Designing a minibinder against a bacteriophage head-tail adaptor

Target, the bacteriophage head-tail adaptor from Eubacteriales: MDRSEIAVLIGKTYKEDAIGQRIASETKREVFCSIGSISGSEKLEAGRNGITAEYKLSMFQPDYQGEEIVEIAGRRYAVYRTYQARNDTMELYLEVKAGA

Starting binder: SPETPSDRFLAKMFRFLAAREPEKYKGLPSPSEEQVRRASEEELERIFRELLGKVSSERAEFFEREFREFLERVRRERRQQ

The two are predicted to dock like this:
Amino acid sequence: MDRSEIAVLIGKTYKEDAIGQRIASETKREVFCSIGSISGSEKLEAGRNGITAEYKLSMFQPDYQGEEIVEIAGRRYAVYRTYQARNDTMELYLEVKAGA
Amino acid sequence: SPETPSDRFLAKMFRFLAAREPEKYKGLPSPSEEQVRRASEEELERIFRELLGKVSSERAEFFEREFREFLERVRRERRQQ
């Protein structure tokens, strides 16, 4: 059920190219976390919004910078919800991101 | 692929910490996953305390909680065997 992982948080930075367009570049930062199942009530609530919830990720809250994509074992997931829990823990709720 | 959750906690903790602060963890051996799988809880705590002694204070409480969760997973897994 629950397991420890090193996940990669995928963020974006922007810079302008030579003609003034904003170009995104990915940033990657490793974090230590635990990965667990999503509760039945969370799956139902996400499903009402068209979201197929896959994992809950718990990490040290100060390490989180608002990244919207998480890579776990080479596969990318989108963060559809966050929750700052007690004791310096951030929970990230993840759905499968096709093509990411 | 089915790695048990408890086989990887200490190795992943070491890998994460060593990647972030390589000078603090230079030369420190990590136990093998097989060794950890068969270790007593006393031995697991000893290994954890050695890793934790190099962790910054701001992270220490987080890892304490993760270790307690890890020990509960170990106990559950061993009861199911």

Every structure and every effect on binding described here comes from computation, and none from an experiment.

1. Is predicted binding worse or better with the swap F16V in the binder? Far worse. In the starting design, F16 on helix 1 lies against the target's I6, V31 and F32, whereas the mutant cannot be placed on the target with any confidence. Valine is hydrophobic too, but it is probably too short to cover the patch that the ring does. The starting sequence remains the working design.

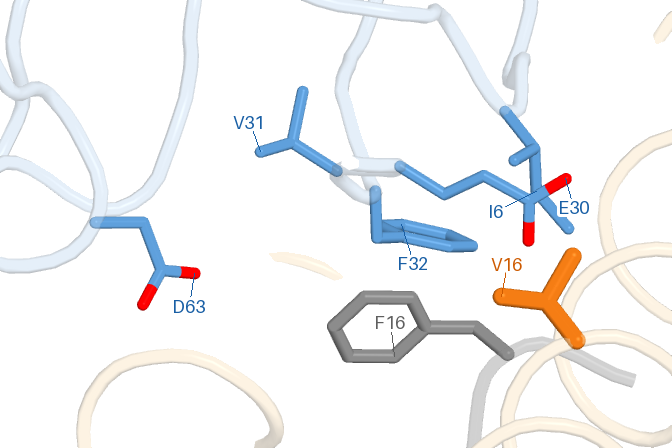
The F16V swap near target I6, V31 and F32, with the old side chain in gray, the new one in orange and target residues in blue. The close-ups each come from a single predicted structure, whose polar contacts are dashed; only those that persist from model to model count as bonds in the text.

2. In the model, do F16M and R65Y together tighten or loosen the complex? They loosen it greatly, and no reliable binding position emerges. The mutant trades the ring at position 16 for a flexible chain, and on helix 4 it gives up R65, which rests against target N87 and hydrogen-bonds to target T89. Either change could matter, and this pair cannot tell them apart.

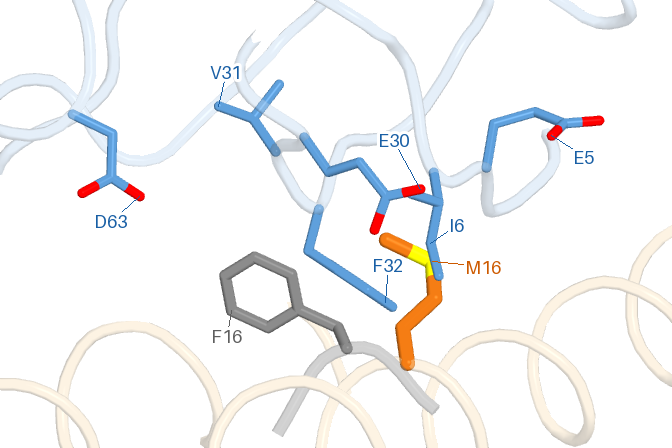
The F16M swap beside target I6, V31 and F32.

3. Would K12Y be expected to disrupt binding? Yes, severely. Binder K12, on helix 1, packs against target E5 and I6, forms a salt bridge with E5 and hydrogen-bonds to the backbone of target S4. With tyrosine, the model finds no dependable complex. A bulky neutral ring cannot pair with the charge of E5, which may be why it is a poor substitute for lysine.

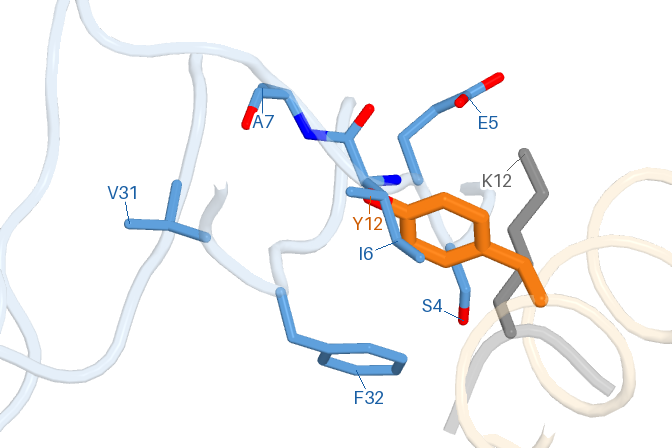
The K12Y swap with target S4, E5 and I6.

4. Which label fits the predicted effect of E58R: beneficial, detrimental or neutral? Beneficial. Binder E58, on helix 4, lies against target F60. Arginine keeps that contact and adds a salt bridge to target D88, so the gain plausibly comes from replacing a negative charge with a positive one near an acidic loop. Elsewhere, binder K12 picks up a contact with target F32 and lets go of the S4 backbone. This mutant becomes the working design.

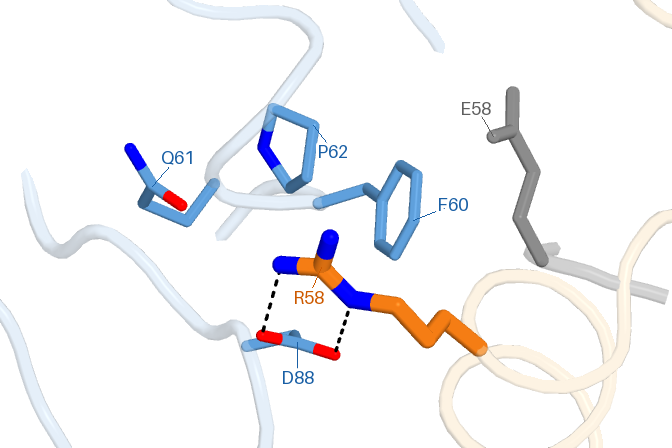
The E58R swap next to target F60 and D88.

5. Is the F16M mutant predicted to bind worse than the working design? Yes, much worse. In the working design, binder F16 packs against target V31 and F32, but with methionine the binder has no trustworthy placement. This time the swap stands alone, so it is enough to cause the loss. Since valine also fares badly, the site seems to need the broad, flat face of a ring as well as hydrophobicity.

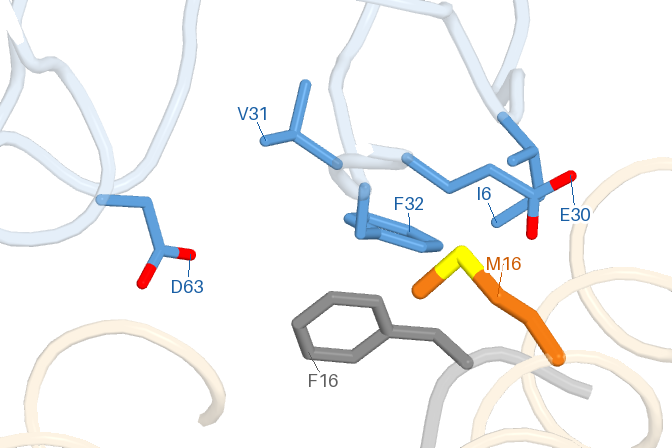
The F16M swap shown with target I6, V31 and F32.

6. Is the mutant carrying R59Q and E66K a predicted improvement on the working design? No, it is a long step backward. Both positions are on helix 4, where R59 packs against target F60 and forms a salt bridge with target D63, while E66 only grazes target F32 and S34. The mutant docks differently: Q59 lies on F32, and K66 hydrogen-bonds to the backbone of target E30 while sitting close to the like charge of target R29. The lost bridge and the new repulsion could both hurt, but their shares are unknown.

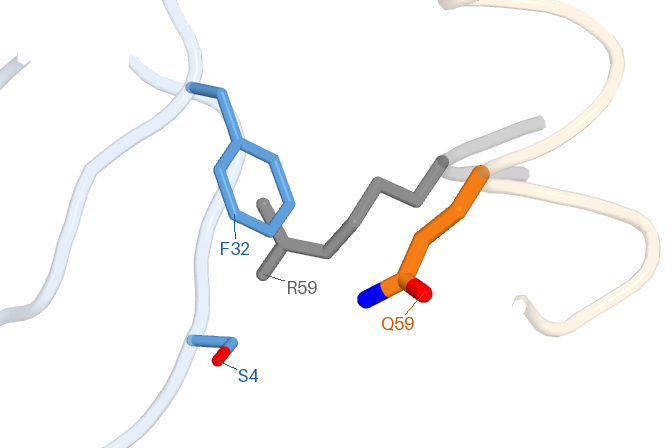
The R59Q swap with target S4 and F32.

7. Is modelled binding worse or better with F62W? Worse. Binder F62, on helix 4, packs against target F32, M59 and F60, and tryptophan keeps all three while adding a hydrogen bond to target T89. Helix 1, however, changes its grip. Binder F9 and K12 lose target F32, and binder R15 loses target I6. In exchange, binder F9 reaches target R3, K12 regains the S4 backbone, and binder M13 meets F32. This rearrangement may cost more than the new bond earns, and the working design keeps F62.

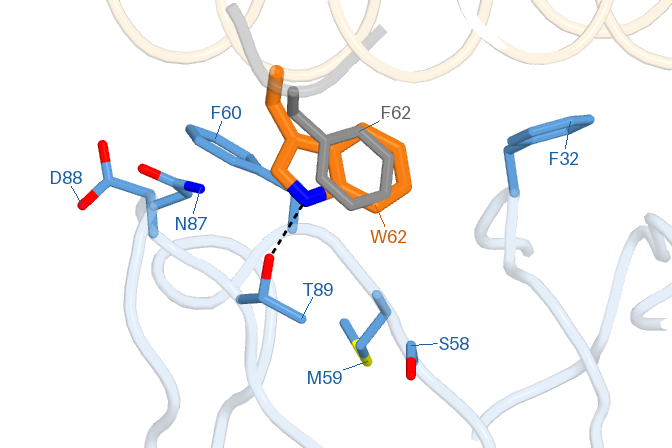
The F62W swap among target F32, M59, F60 and T89.

8. Does F63S tighten or loosen the computed complex? It loosens it sharply. Binder F63, on helix 4, is one of several rings gathered around target F32, and with serine the model cannot settle on a bound arrangement. A small polar side chain probably leaves a gap in this hydrophobic cluster, and it may also weaken the binder's own packing.

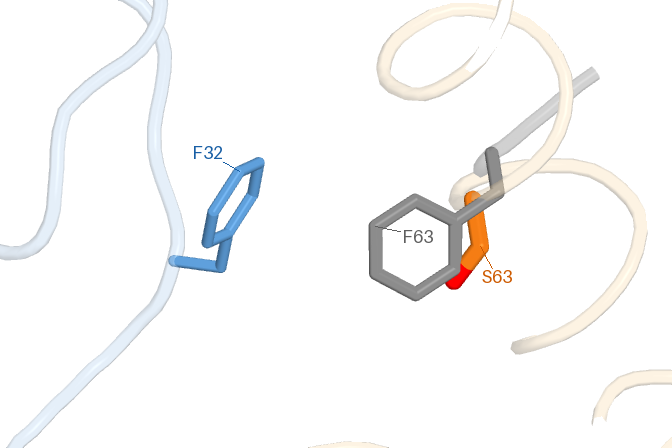
The F63S swap beside target F32.

9. Would R59Y disrupt binding in the model? Yes, badly. Binder R59 lays its chain against target F60 and pairs its charge with target D63, whereas the tyrosine mutant yields no credible complex. Tyrosine could in principle pack against F60, but it cannot form the salt bridge. Glutamine is also uncharged, so both replacements are consistent with a need for positive charge here.

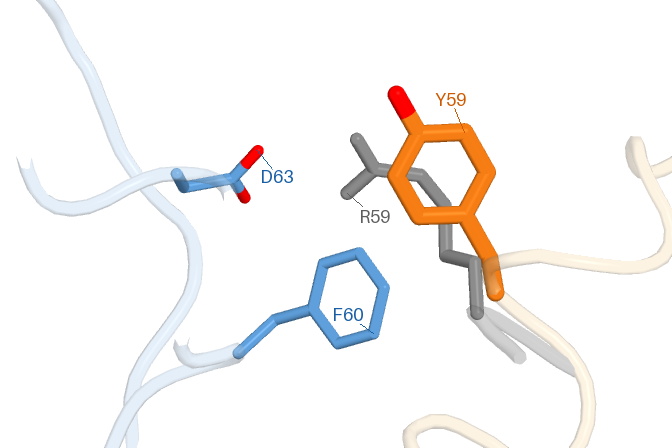
The R59Y swap near target F60 and D63.

10. Is the predicted effect of F16V with S32T beneficial, detrimental or neutral? Strongly detrimental. Binder S32 sits in a loop and has no lasting contact with the target, while binder F16 covers target V31 and F32. The mutant has no convincing position on the target. F16V alone does the same to the starting design, making it the likelier cause, and S32T does not rescue it.

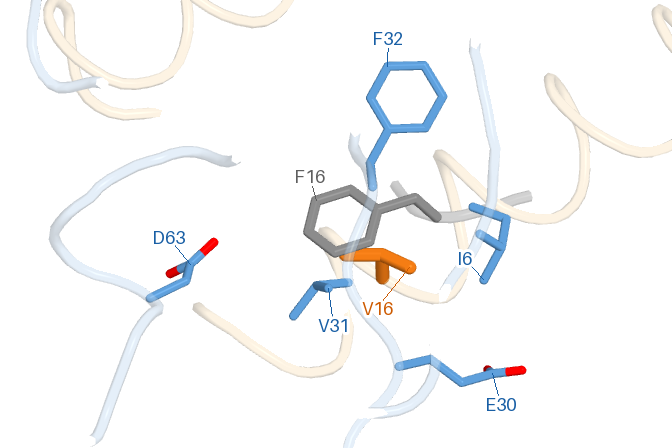
The F16V swap with target I6, V31 and F32 around it.

11. Is the E66I mutant expected to bind worse than the working design? Yes, far worse. Binder E66 only brushes target F32 and S34, yet with isoleucine the model loses confidence in where the binder sits. Such light contacts do not explain so large an effect. Isoleucine branches close to the backbone and is less suited to a helix than glutamate, but that is only a possible reason.

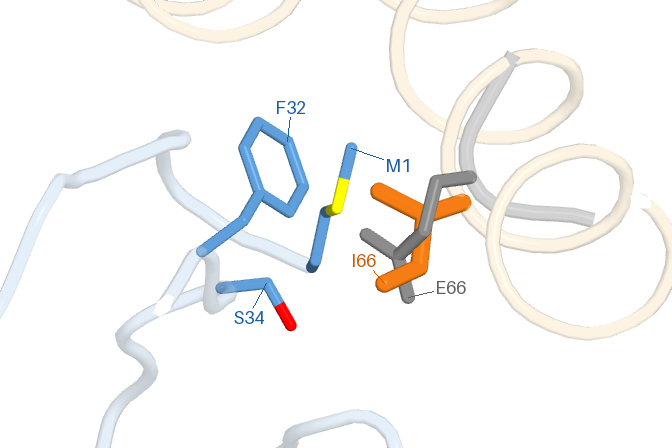
The E66I swap near target F32 and S34.

12. Would you expect P2A with K12L to improve on the working design? The prediction is a large step backward, with no well-defined complex. Binder P2 is in a loop and makes no consistent target contact. Binder K12 packs against target E5, I6 and F32 and forms the salt bridge with E5. Leucine offers packing but no charge, as tyrosine does, which points toward the lost bridge, although P2A is not tested separately.

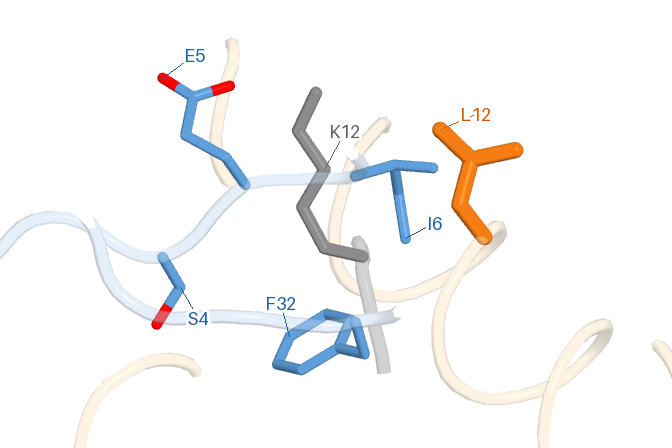
The K12L swap beside target E5, I6 and F32.

13. Is computed binding worse or better with R20S? Much worse. Binder R20, on helix 1, forms a salt bridge with target D63 in the starting design but only skims it in the working design. Serine makes no regular target contact. Along the same helix, K12 stops packing against target E5 and F32 and R15 leaves target I6, while M13 gains F32. The arginine may help position helix 1 through its attraction to D63, despite so little direct contact.

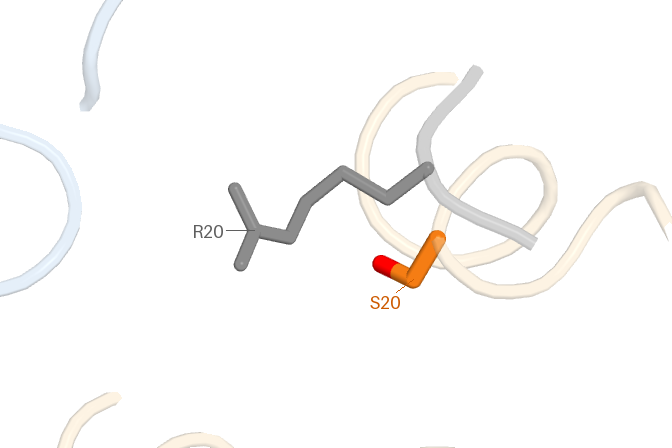
The R20S swap, with no target residue close enough to be drawn.

14. In the model, do R15M and R73K tighten or loosen the complex? They loosen it. Binder R15, on helix 1, packs against target I6 and forms a salt bridge with target E30, and methionine holds neither. On helix 4, R73 rests against target D2, whereas lysine hydrogen-bonds to that residue's backbone. Binder F16 also gains target I6, and binder F62 loses target F32. The missing E30 bridge is a plausible cause, though the two swaps are not separated.

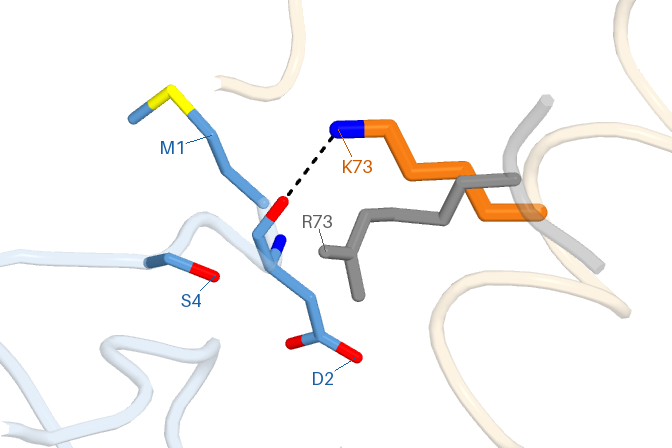
The R73K swap near target M1, D2 and S4.

15. Would R59Y with F62S be predicted to disrupt binding? Yes, drastically, leaving no reliable docking. The swaps remove both the arginine that bridges to target D63 and the ring that covers target F32, M59 and F60. R59Y already has this effect alone, so the mutant says little about serine at position 62.

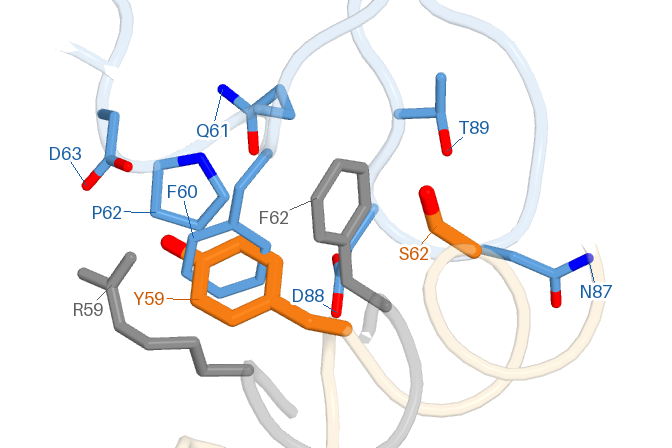
The R59Y and F62S swaps with target F60, D63 and T89.

16. Which label suits the predicted effect of E50A with F62W: beneficial, detrimental or neutral? Beneficial. As before, binder W62 keeps the packing against target F32, M59 and F60 and adds a hydrogen bond to target T89. Here, though, helix 1 retains its contacts, and binder R65 shifts its hydrogen bond from the backbone of target N87 to the side chain. Position 50, on helix 3, has no stable target contact as either glutamate or alanine. Because F62W alone is worse, E50A makes the difference in this pairing, perhaps by altering how the binder's helices settle, but the contacts do not show how. Both swaps enter the working design.

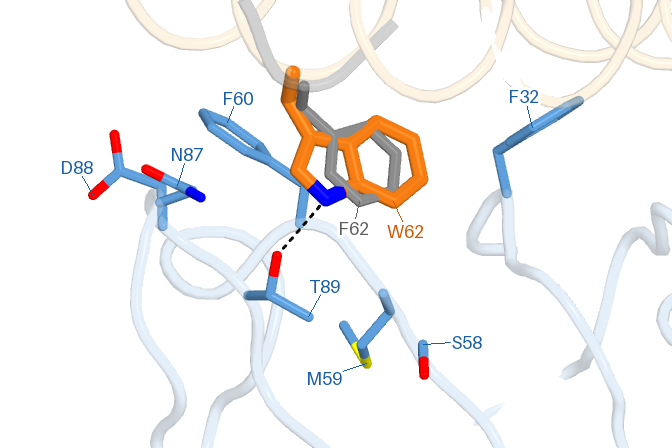
The F62W swap shown with target F32, M59, F60 and T89.

The best design overall carries E50A, E58R and F62W. It is predicted to bind far better than the starting design, and its interface is modelled with confidence.

Final binder: SPETPSDRFLAKMFRFLAAREPEKYKGLPSPSEEQVRRASEEELERIFRALLGKVSSRRAEWFEREFREFLERVRRERRQQ

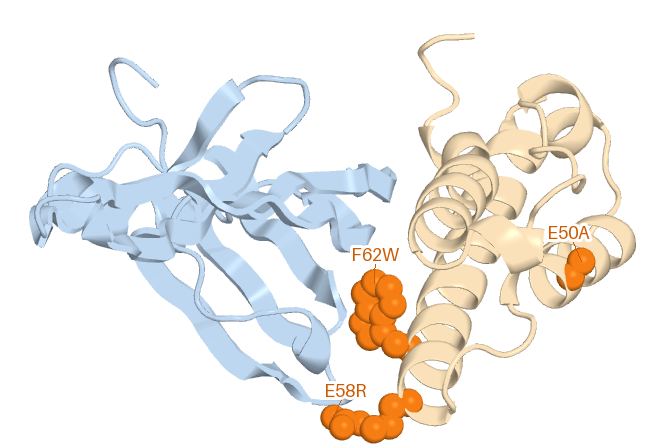
The whole final complex, with the target in pale blue, the binder in pale orange and the side chains that differ from the start as orange spheres.

The predictions favor an aromatic center built around target F32, with binder F9, F16, W62 and F63 all packing against it. F16 also covers target I6 and V31, and W62 extends to target M59, F60 and T89. Phenylalanine is the preferred residue among those tried at 16 and 63. Tryptophan at 62 is favored only in the company of A50.

Around this center, the model favors long, positively charged side chains that can both pack and pair with the target's acidic residues: binder K12 with E5, R15 with E30, R58 with D88 and R59 with D63. Single swaps support the choices at 12, 58 and 59, while the evidence at 15 comes from a double mutant. Binder R65 adds a hydrogen bond to target N87.

The predictions argue against valine or methionine at binder position 16, serine at 63, and uncharged replacements for K12 or R59. They also favor leaving R20 and E66 in place, since swapping either is costly even though both have little contact with the target.